Mutating a nanobody against a DUF1934 protein

The target is a DUF1934 domain-containing protein from Mycoplasmatota.

Target sequence: MKINFKSTILAQNTDEPNVIQFTAEVEKTSNEEYQVYDFREPSENIRNRIEISHDQKRINIFAGTVYVELLWQQEAHFTLSVTGPENQLIEMPITSVWNKKEFSENKYSFEYELFAPNGLEQMKLGDYHIVLTIEE

Starting nanobody, numbered sequentially: QVKLEESGGGLVQAGRSLRLSCAASEHLDRFLVMGWFRQAPGKERESVAVIIVWNDATSYADSVKGRFTISRDNAKKTLYLQMNSLKPEDTAVYYCAAKGFGIDGGRSWGQGTQVTVSS

A model of the two together, with the target as the first chain:
């Protein structure tokens, strides 16, 4: 079983999107809360896990040390952690906004925005579009 | 894929200064974090300095605090490492790295630039 992953990122204050696309072997599993897809990004062999709730109103994305939480038509608040020198943990609160999805059998297309605090304001980081295609 | 290109390395006497540059092929605002790593012969690659791109928060290895400064210039798409009061122990290949948001994959690395500090 294979997954075709496509990510299009338009960072705030930029004119051209960045596109990353690959195909990988995928393990499809399910638990009480989520449909789960486990795969590895091929250039660095980084473990990726995508959890899609059975009601399709929550998506959790794990890629190495990067985490994104999406709630359908709600703000999600989560903490992104970055490891710095001497294994110092640098934590950054992130807000996601997810208002566009197109799901079908074996295809998940969703678009979201991320925000981070800068002083007392929320700063938009960019627009993100992910397309997952599951291939038998 | 993002391309990162380091420059500014070379041979320098202990106690002197050197500035490394890392030119990116993309706007820096596309990244979450950028940093400088170094690898001395026979040793593992280690993180030297990190900057959170959107708010400029920084973190440094204890061995370089007060001597090294990471910075960036968005207009030039360039990350810098100012290295002051250099020591022979700072001799290494220095690498620029950048990491984006989400599941867009692993960290991008430059080719490295050699810094050699003589006594």

Every structure and binding effect described here is a computational prediction, not a measurement.

Problem: Does the nanobody bind better with Phe101 to Leu, Gly102 to Asp and Asp104 to Ile, all in CDR3?

Solution: Yes, it is predicted to, and this mutant becomes the running best. Where Asp104 lay against target Ile9 and Ile20, Ile104 reaches Phe5, Phe22 and Ile61, plausibly a better chemical match. Asp102 takes over the vacated contacts. Leu101 keeps target Leu125, trades Leu114 for Ala11 and gains a backbone hydrogen bond to Tyr128. No single mutation can be credited.

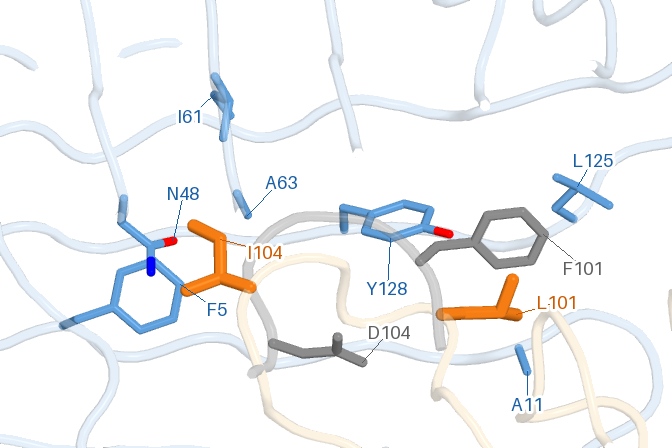
Asp104 to Ile and Phe101 to Leu near target Phe5, Ile61 and Tyr128, with old side chains gray, new ones orange and target residues blue. Dashes in these pictures mark polar contacts in a single prediction; the text goes by what most predictions agree on, which may be fewer bonds.

Problem: Up, down or flat: how do Leu101 to Glu and Gly106 to Gln affect binding?

Solution: Far down, in the prediction. Gln106 adds hydrogen bonds to target Glu41 and Ser43, but Glu101, though bonded to Tyr128, abandons Ala11 and Leu125. A charge in this nonpolar patch is the likelier cost.

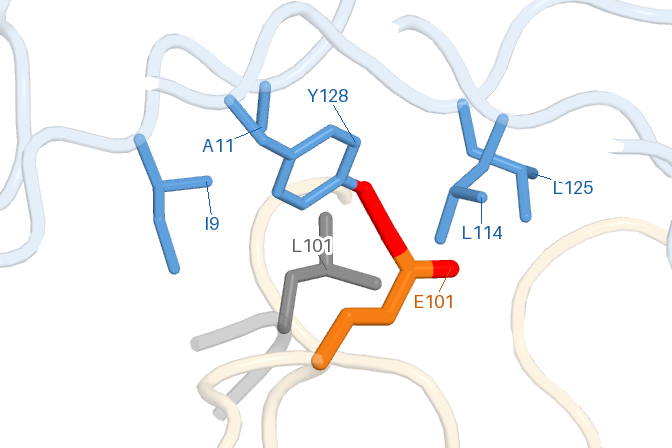
Leu101 to Glu near target Ala11, Leu125 and Tyr128.

Problem: Are Asp29 to Leu and Arg30 to Lys in CDR1, with Gly106 to Arg, bad news for binding?

Solution: Neither good nor bad: predicted binding is about the same, so the running best stays. Leu29 remains peripheral, Lys30 hydrogen-bonds to target Asn18 and the Glu16 backbone, and Arg106 forms a salt bridge with target Glu41. Nanobody Arg107 and Trp109 lose polar contacts with target Glu44, perhaps cancelling the gains.

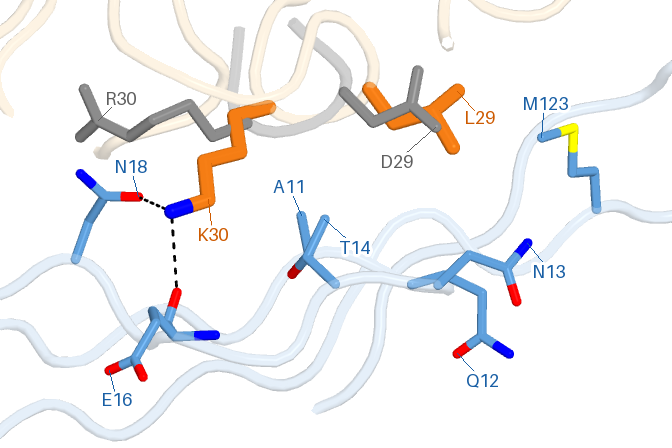
Arg30 to Lys and Asp29 to Leu near target Thr14, Glu16 and Asn18.

Problem: With Gly105 to Pro and Gly106 to Arg, does the nanobody hold on as well as before?

Solution: Yes, and even better by prediction, making this the running best. Both glycines only grazed the target. Pro105 now nestles against target Ile46, Ala63 and Val66, while Arg106 pairs with Glu41 and hydrogen-bonds to Ser43. Since Arg106 brought no net gain in the previous mutant, proline may matter more, filling a nonpolar site and stiffening the loop.

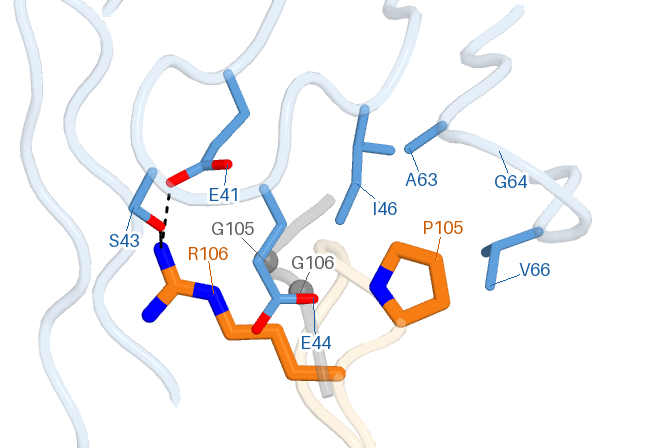
Gly105 to Pro and Gly106 to Arg near target Glu41, Ile46 and Val66.

Problem: Is binding better with Arg30 to Lys, Ile103 to Gln, Pro105 to Asn and Arg106 to Glu?

Solution: No, it is predicted to be worse. Gln103 gives up target Phe5, Ile61 and Val68 for Ala63, Asn105 leaves the proline's site, and Glu106 exchanges the salt bridge for a hydrogen bond to target Thr65. Lys30 shifts from target Asn18 toward Thr14 and Glu16. The new bonds apparently cannot repay the lost nonpolar packing.

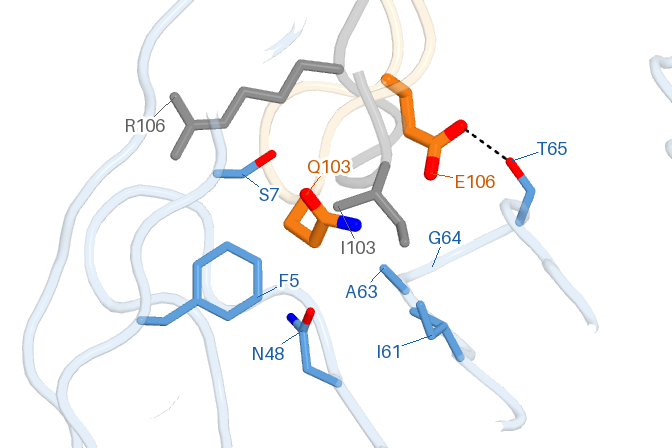
Ile103 to Gln and Arg106 to Glu near target Phe5, Ile61 and Thr65, with the old nanobody laid onto the new pose.

Problem: Does binding go up, go down or stay flat with Leu101 to Gly, Pro105 to Arg and Arg106 to Tyr?

Solution: Modelled binding goes down, and the pose shifts. Gly101 keeps the backbone bond to target Tyr128 but has no side chain to cover Leu125. Arg105 takes over the salt bridge with target Glu41 while losing the proline's packing, and Tyr106 makes little contact. Preserving that charge pair seems insufficient.

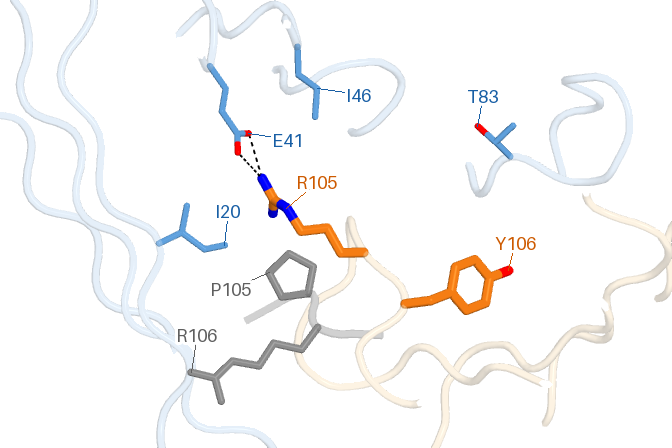
Pro105 to Arg and Arg106 to Tyr near target Glu41, Ile46 and Thr83, with the old nanobody laid onto the new pose.

Problem: Is it bad news to combine Arg30 to Pro, Leu32 to Val and Ile103 to Arg?

Solution: Yes, very bad news for predicted binding. Pro30 loses the hydrogen bond to target Asn18, while Val32 keeps Met92 and adds Leu80. Arg103 still reaches target Phe5 and Ile61 and bonds to Asn48, but burying its charge there is probably costly.

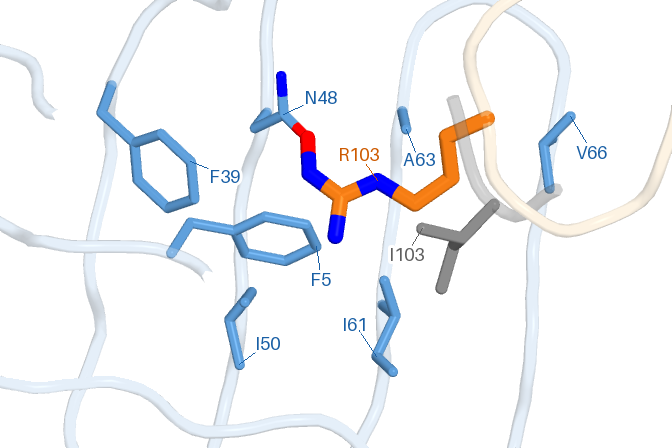
Ile103 to Arg near target Phe5, Asn48 and Ile61.

Problem: Does the grip stay as good with Leu101 to Phe, Ile103 to Thr and Pro105 to Gly?

Solution: No, the computed grip is weaker. Phe101 lies against target Leu80, Leu114 and Tyr128 but loses the backbone bond. Thr103 brings a hydroxyl up to target Phe5 and Ile61, and Gly105 leaves the proline's site nearly empty. Any of these could contribute.

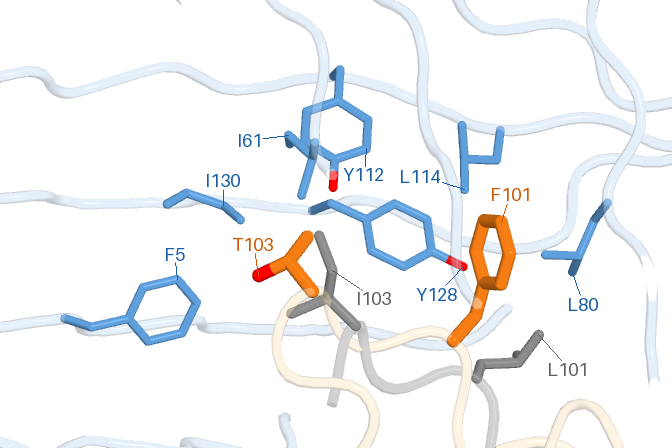
Ile103 to Thr and Leu101 to Phe near target Phe5, Ile61 and Tyr128.

Problem: Does the nanobody bind better with Trp54 to Val in CDR2, Leu101 to Tyr and Pro105 to Phe?

Solution: No, far worse in the model. Trp54 spanned target Met92, Ala116, Pro117, Asn118 and Leu125; valine retains only Met92 and Ala116. Tyr101 packs broadly but loses the backbone bond, and Phe105 keeps only target Val66. Extra bulk in CDR3 does not appear to compensate.

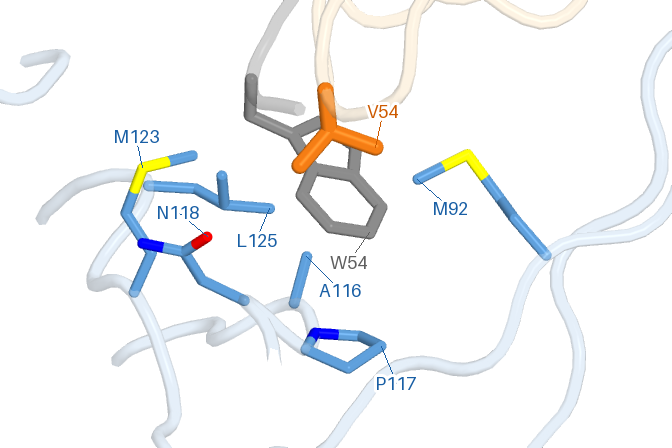
Trp54 to Val near target Met92, Ala116 and Leu125.

Problem: Up, down or flat: what follows from Asp29 to Ser, Lys99 to Leu, Leu101 to Phe and Pro105 to Gly?

Solution: Predicted binding goes down. Ser29 moves its hydrogen bond from target Asn13 to the Gln12 backbone, and position 99 stays marginal. Phe101 and Gly105 again sacrifice the backbone bond and the proline's packing, this time with Ile103 intact, which casts suspicion on that pair.

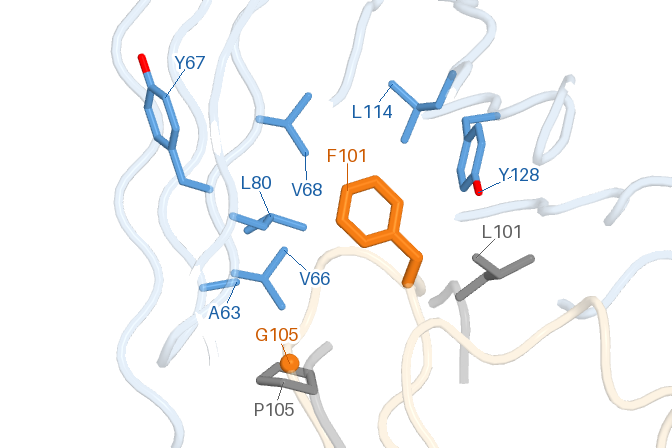
Leu101 to Phe and Pro105 to Gly near target Val66, Leu114 and Tyr128.

Problem: Are Trp54 to Arg, Leu101 to Met, Ile103 to Asp and Pro105 to Gln bad news?

Solution: Yes, predicted binding is far worse. Arg54 bonds to the target Pro117 backbone but loses Met92 and Leu125. Met101 drops the backbone bond, Asp103 leaves target Phe5 and Ile61 for Ile20, and Gln105 only brushes the proline's site. Polar groups seem poor substitutes on these greasy surfaces.

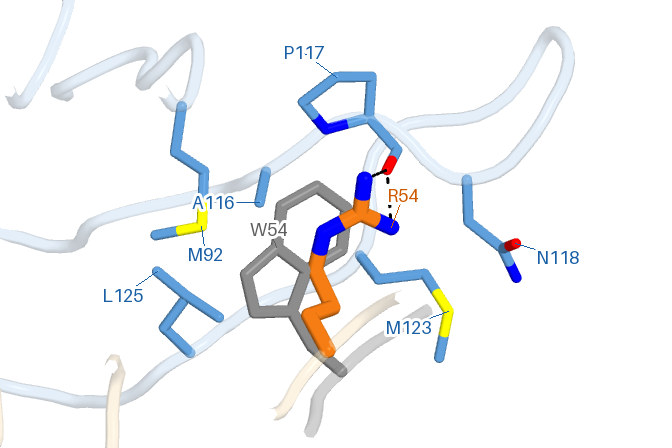
Trp54 to Arg near target Met92, Pro117 and Leu125.

Problem: Does the nanobody hold on as well with Asp29 to Leu, Arg30 to Lys, Ala57 to Ile and Ile103 to Val?

Solution: Yes, and better by prediction, so this becomes the running best. Lys30 keeps the bond to target Asn18 and adds Thr14 and the Glu16 backbone. Leu29 loses the bond to target Asn13, Ile57 just grazes Ile90, and Val103 stays nonpolar but retains only Ile61. The contacts do not clearly explain the gain, especially as Leu29 and Lys30 earlier belonged to a neutral mutant.

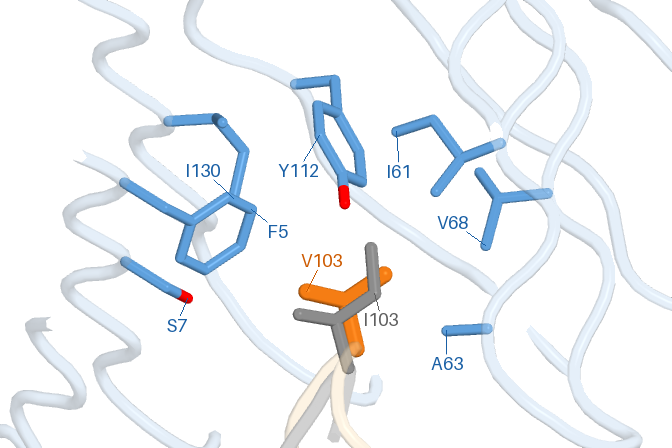
Ile103 to Val near target Phe5, Ile61 and Val68.

Problem: Is binding better with Trp54 to Leu and Arg106 to Glu?

Solution: No, it is predicted to be far worse. Leu54 keeps target Met123 and Leu125 and adds Ala116, so its contacts reveal no obvious loss. Glu106 sits close to target Glu44, where arginine had rested, suggesting charge repulsion. Nanobody Lys30 and Leu101 also lose their bonds to target Asn18 and Tyr128.

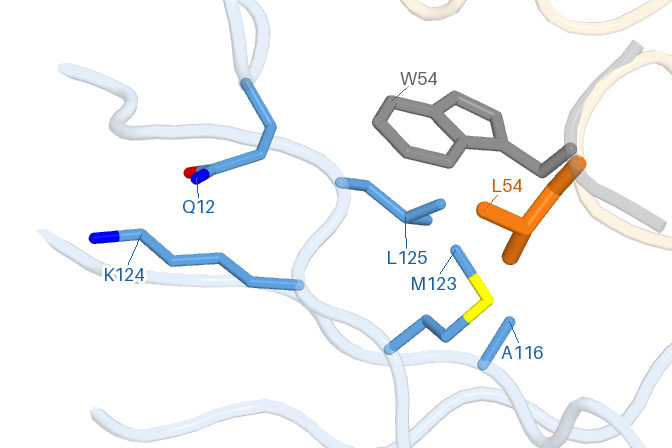
Trp54 to Leu near target Ala116, Met123 and Leu125.

Problem: Up, down or flat: how do Leu29 to Ser, Lys99 to Pro and Pro105 to Gly affect binding?

Solution: Far down in the prediction, which yields no reliable pose and so no trustworthy new contacts. Leu29 and Lys99 were peripheral, whereas Pro105 rested on target Ile46, Ala63 and Val66. Removing one proline and introducing another may distort CDR3.

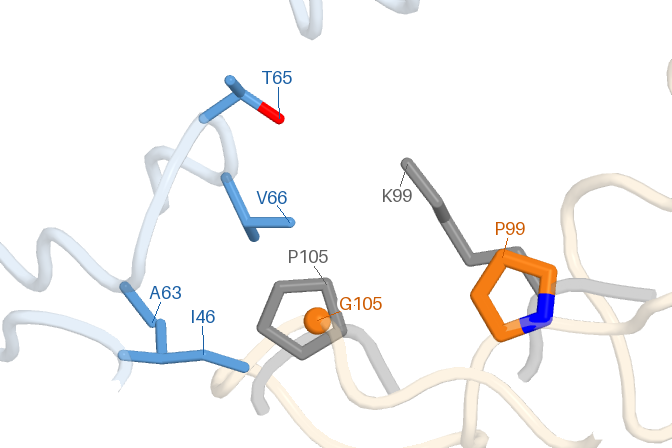
Pro105 to Gly and Lys99 to Pro near target Ile46, Thr65 and Val66.

Problem: Are Val53 to Ile and Asn55 to Ser in CDR2 bad news?

Solution: Neither good nor bad, with predicted binding about level and the running best unchanged. Position 53 has no lasting target contact either way, and Ser55 loosens the contact with target Asn118, which apparently matters little.

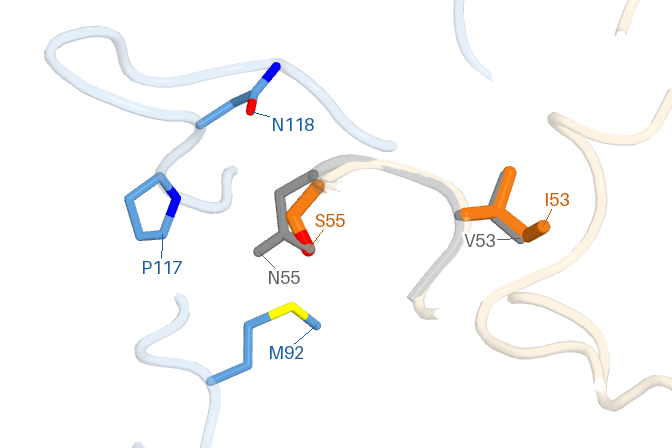
Asn55 to Ser and Val53 to Ile near target Met92, Pro117 and Asn118.

Problem: Does the nanobody hold on as well with Glu26 to Asp and Leu101 to Phe?

Solution: No, it is predicted to hold on less well. Position 26 makes no steady contact before or after, which points toward Phe101. Its ring lies against target Leu125 and Tyr128, but the backbone bond disappears again. Leucine may be the size that allows both packing and bonding.

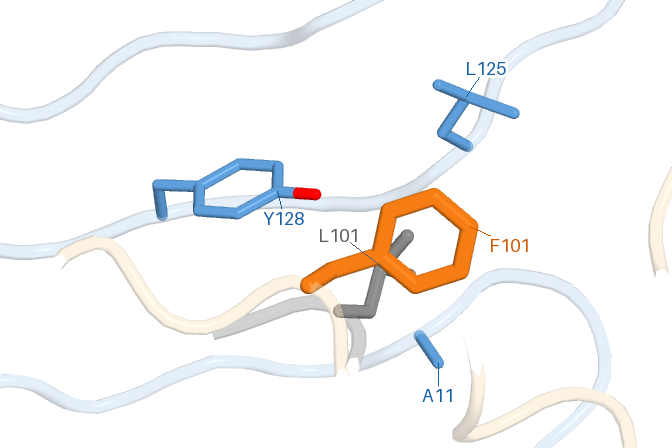
Leu101 to Phe near target Ala11, Leu125 and Tyr128.

The best design overall carries Leu29, Lys30, Ile57, Leu101, Asp102, Val103, Ile104, Pro105 and Arg106. It is predicted to bind far better than the start, with a confidently modelled interface.

Final nanobody: QVKLEESGGGLVQAGRSLRLSCAASEHLLKFLVMGWFRQAPGKERESVAVIIVWNDITSYADSVKGRFTISRDNAKKTLYLQMNSLKPEDTAVYYCAAKGLDVIPRRSWGQGTQVTVSS

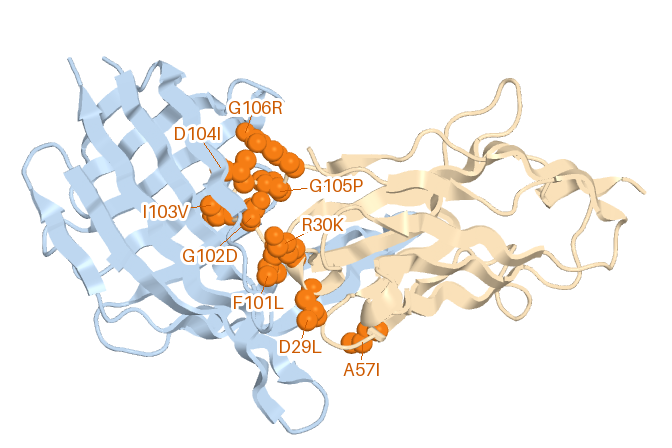
The final complex, with the target pale blue, the nanobody pale orange and side chains that differ from the start as orange spheres.

The predictions favor a nanobody whose CDR3 covers the target's nonpolar strands with compact side chains: leucine at 101 against Leu125, with its backbone bonded to Tyr128; valine or isoleucine at 103 against Ile61; isoleucine at 104 against Phe5; and proline at 105 against Ile46, Ala63 and Val66. Around this core they favor arginine at 106 near target Glu41 and Glu44, tryptophan at 54 against Leu125, and lysine or arginine at 30 bonding to Asn18. Nanobody Val50 and Ile52, never varied, cover target Pro85, Ile90 and Met92.

Most mutations were tried in groups, so individual roles remain inferences. With that caution, the predictions argue against charged or polar side chains at 101 and 103, an aromatic ring at 101, glutamate at 106, and replacing Trp54 or Pro105.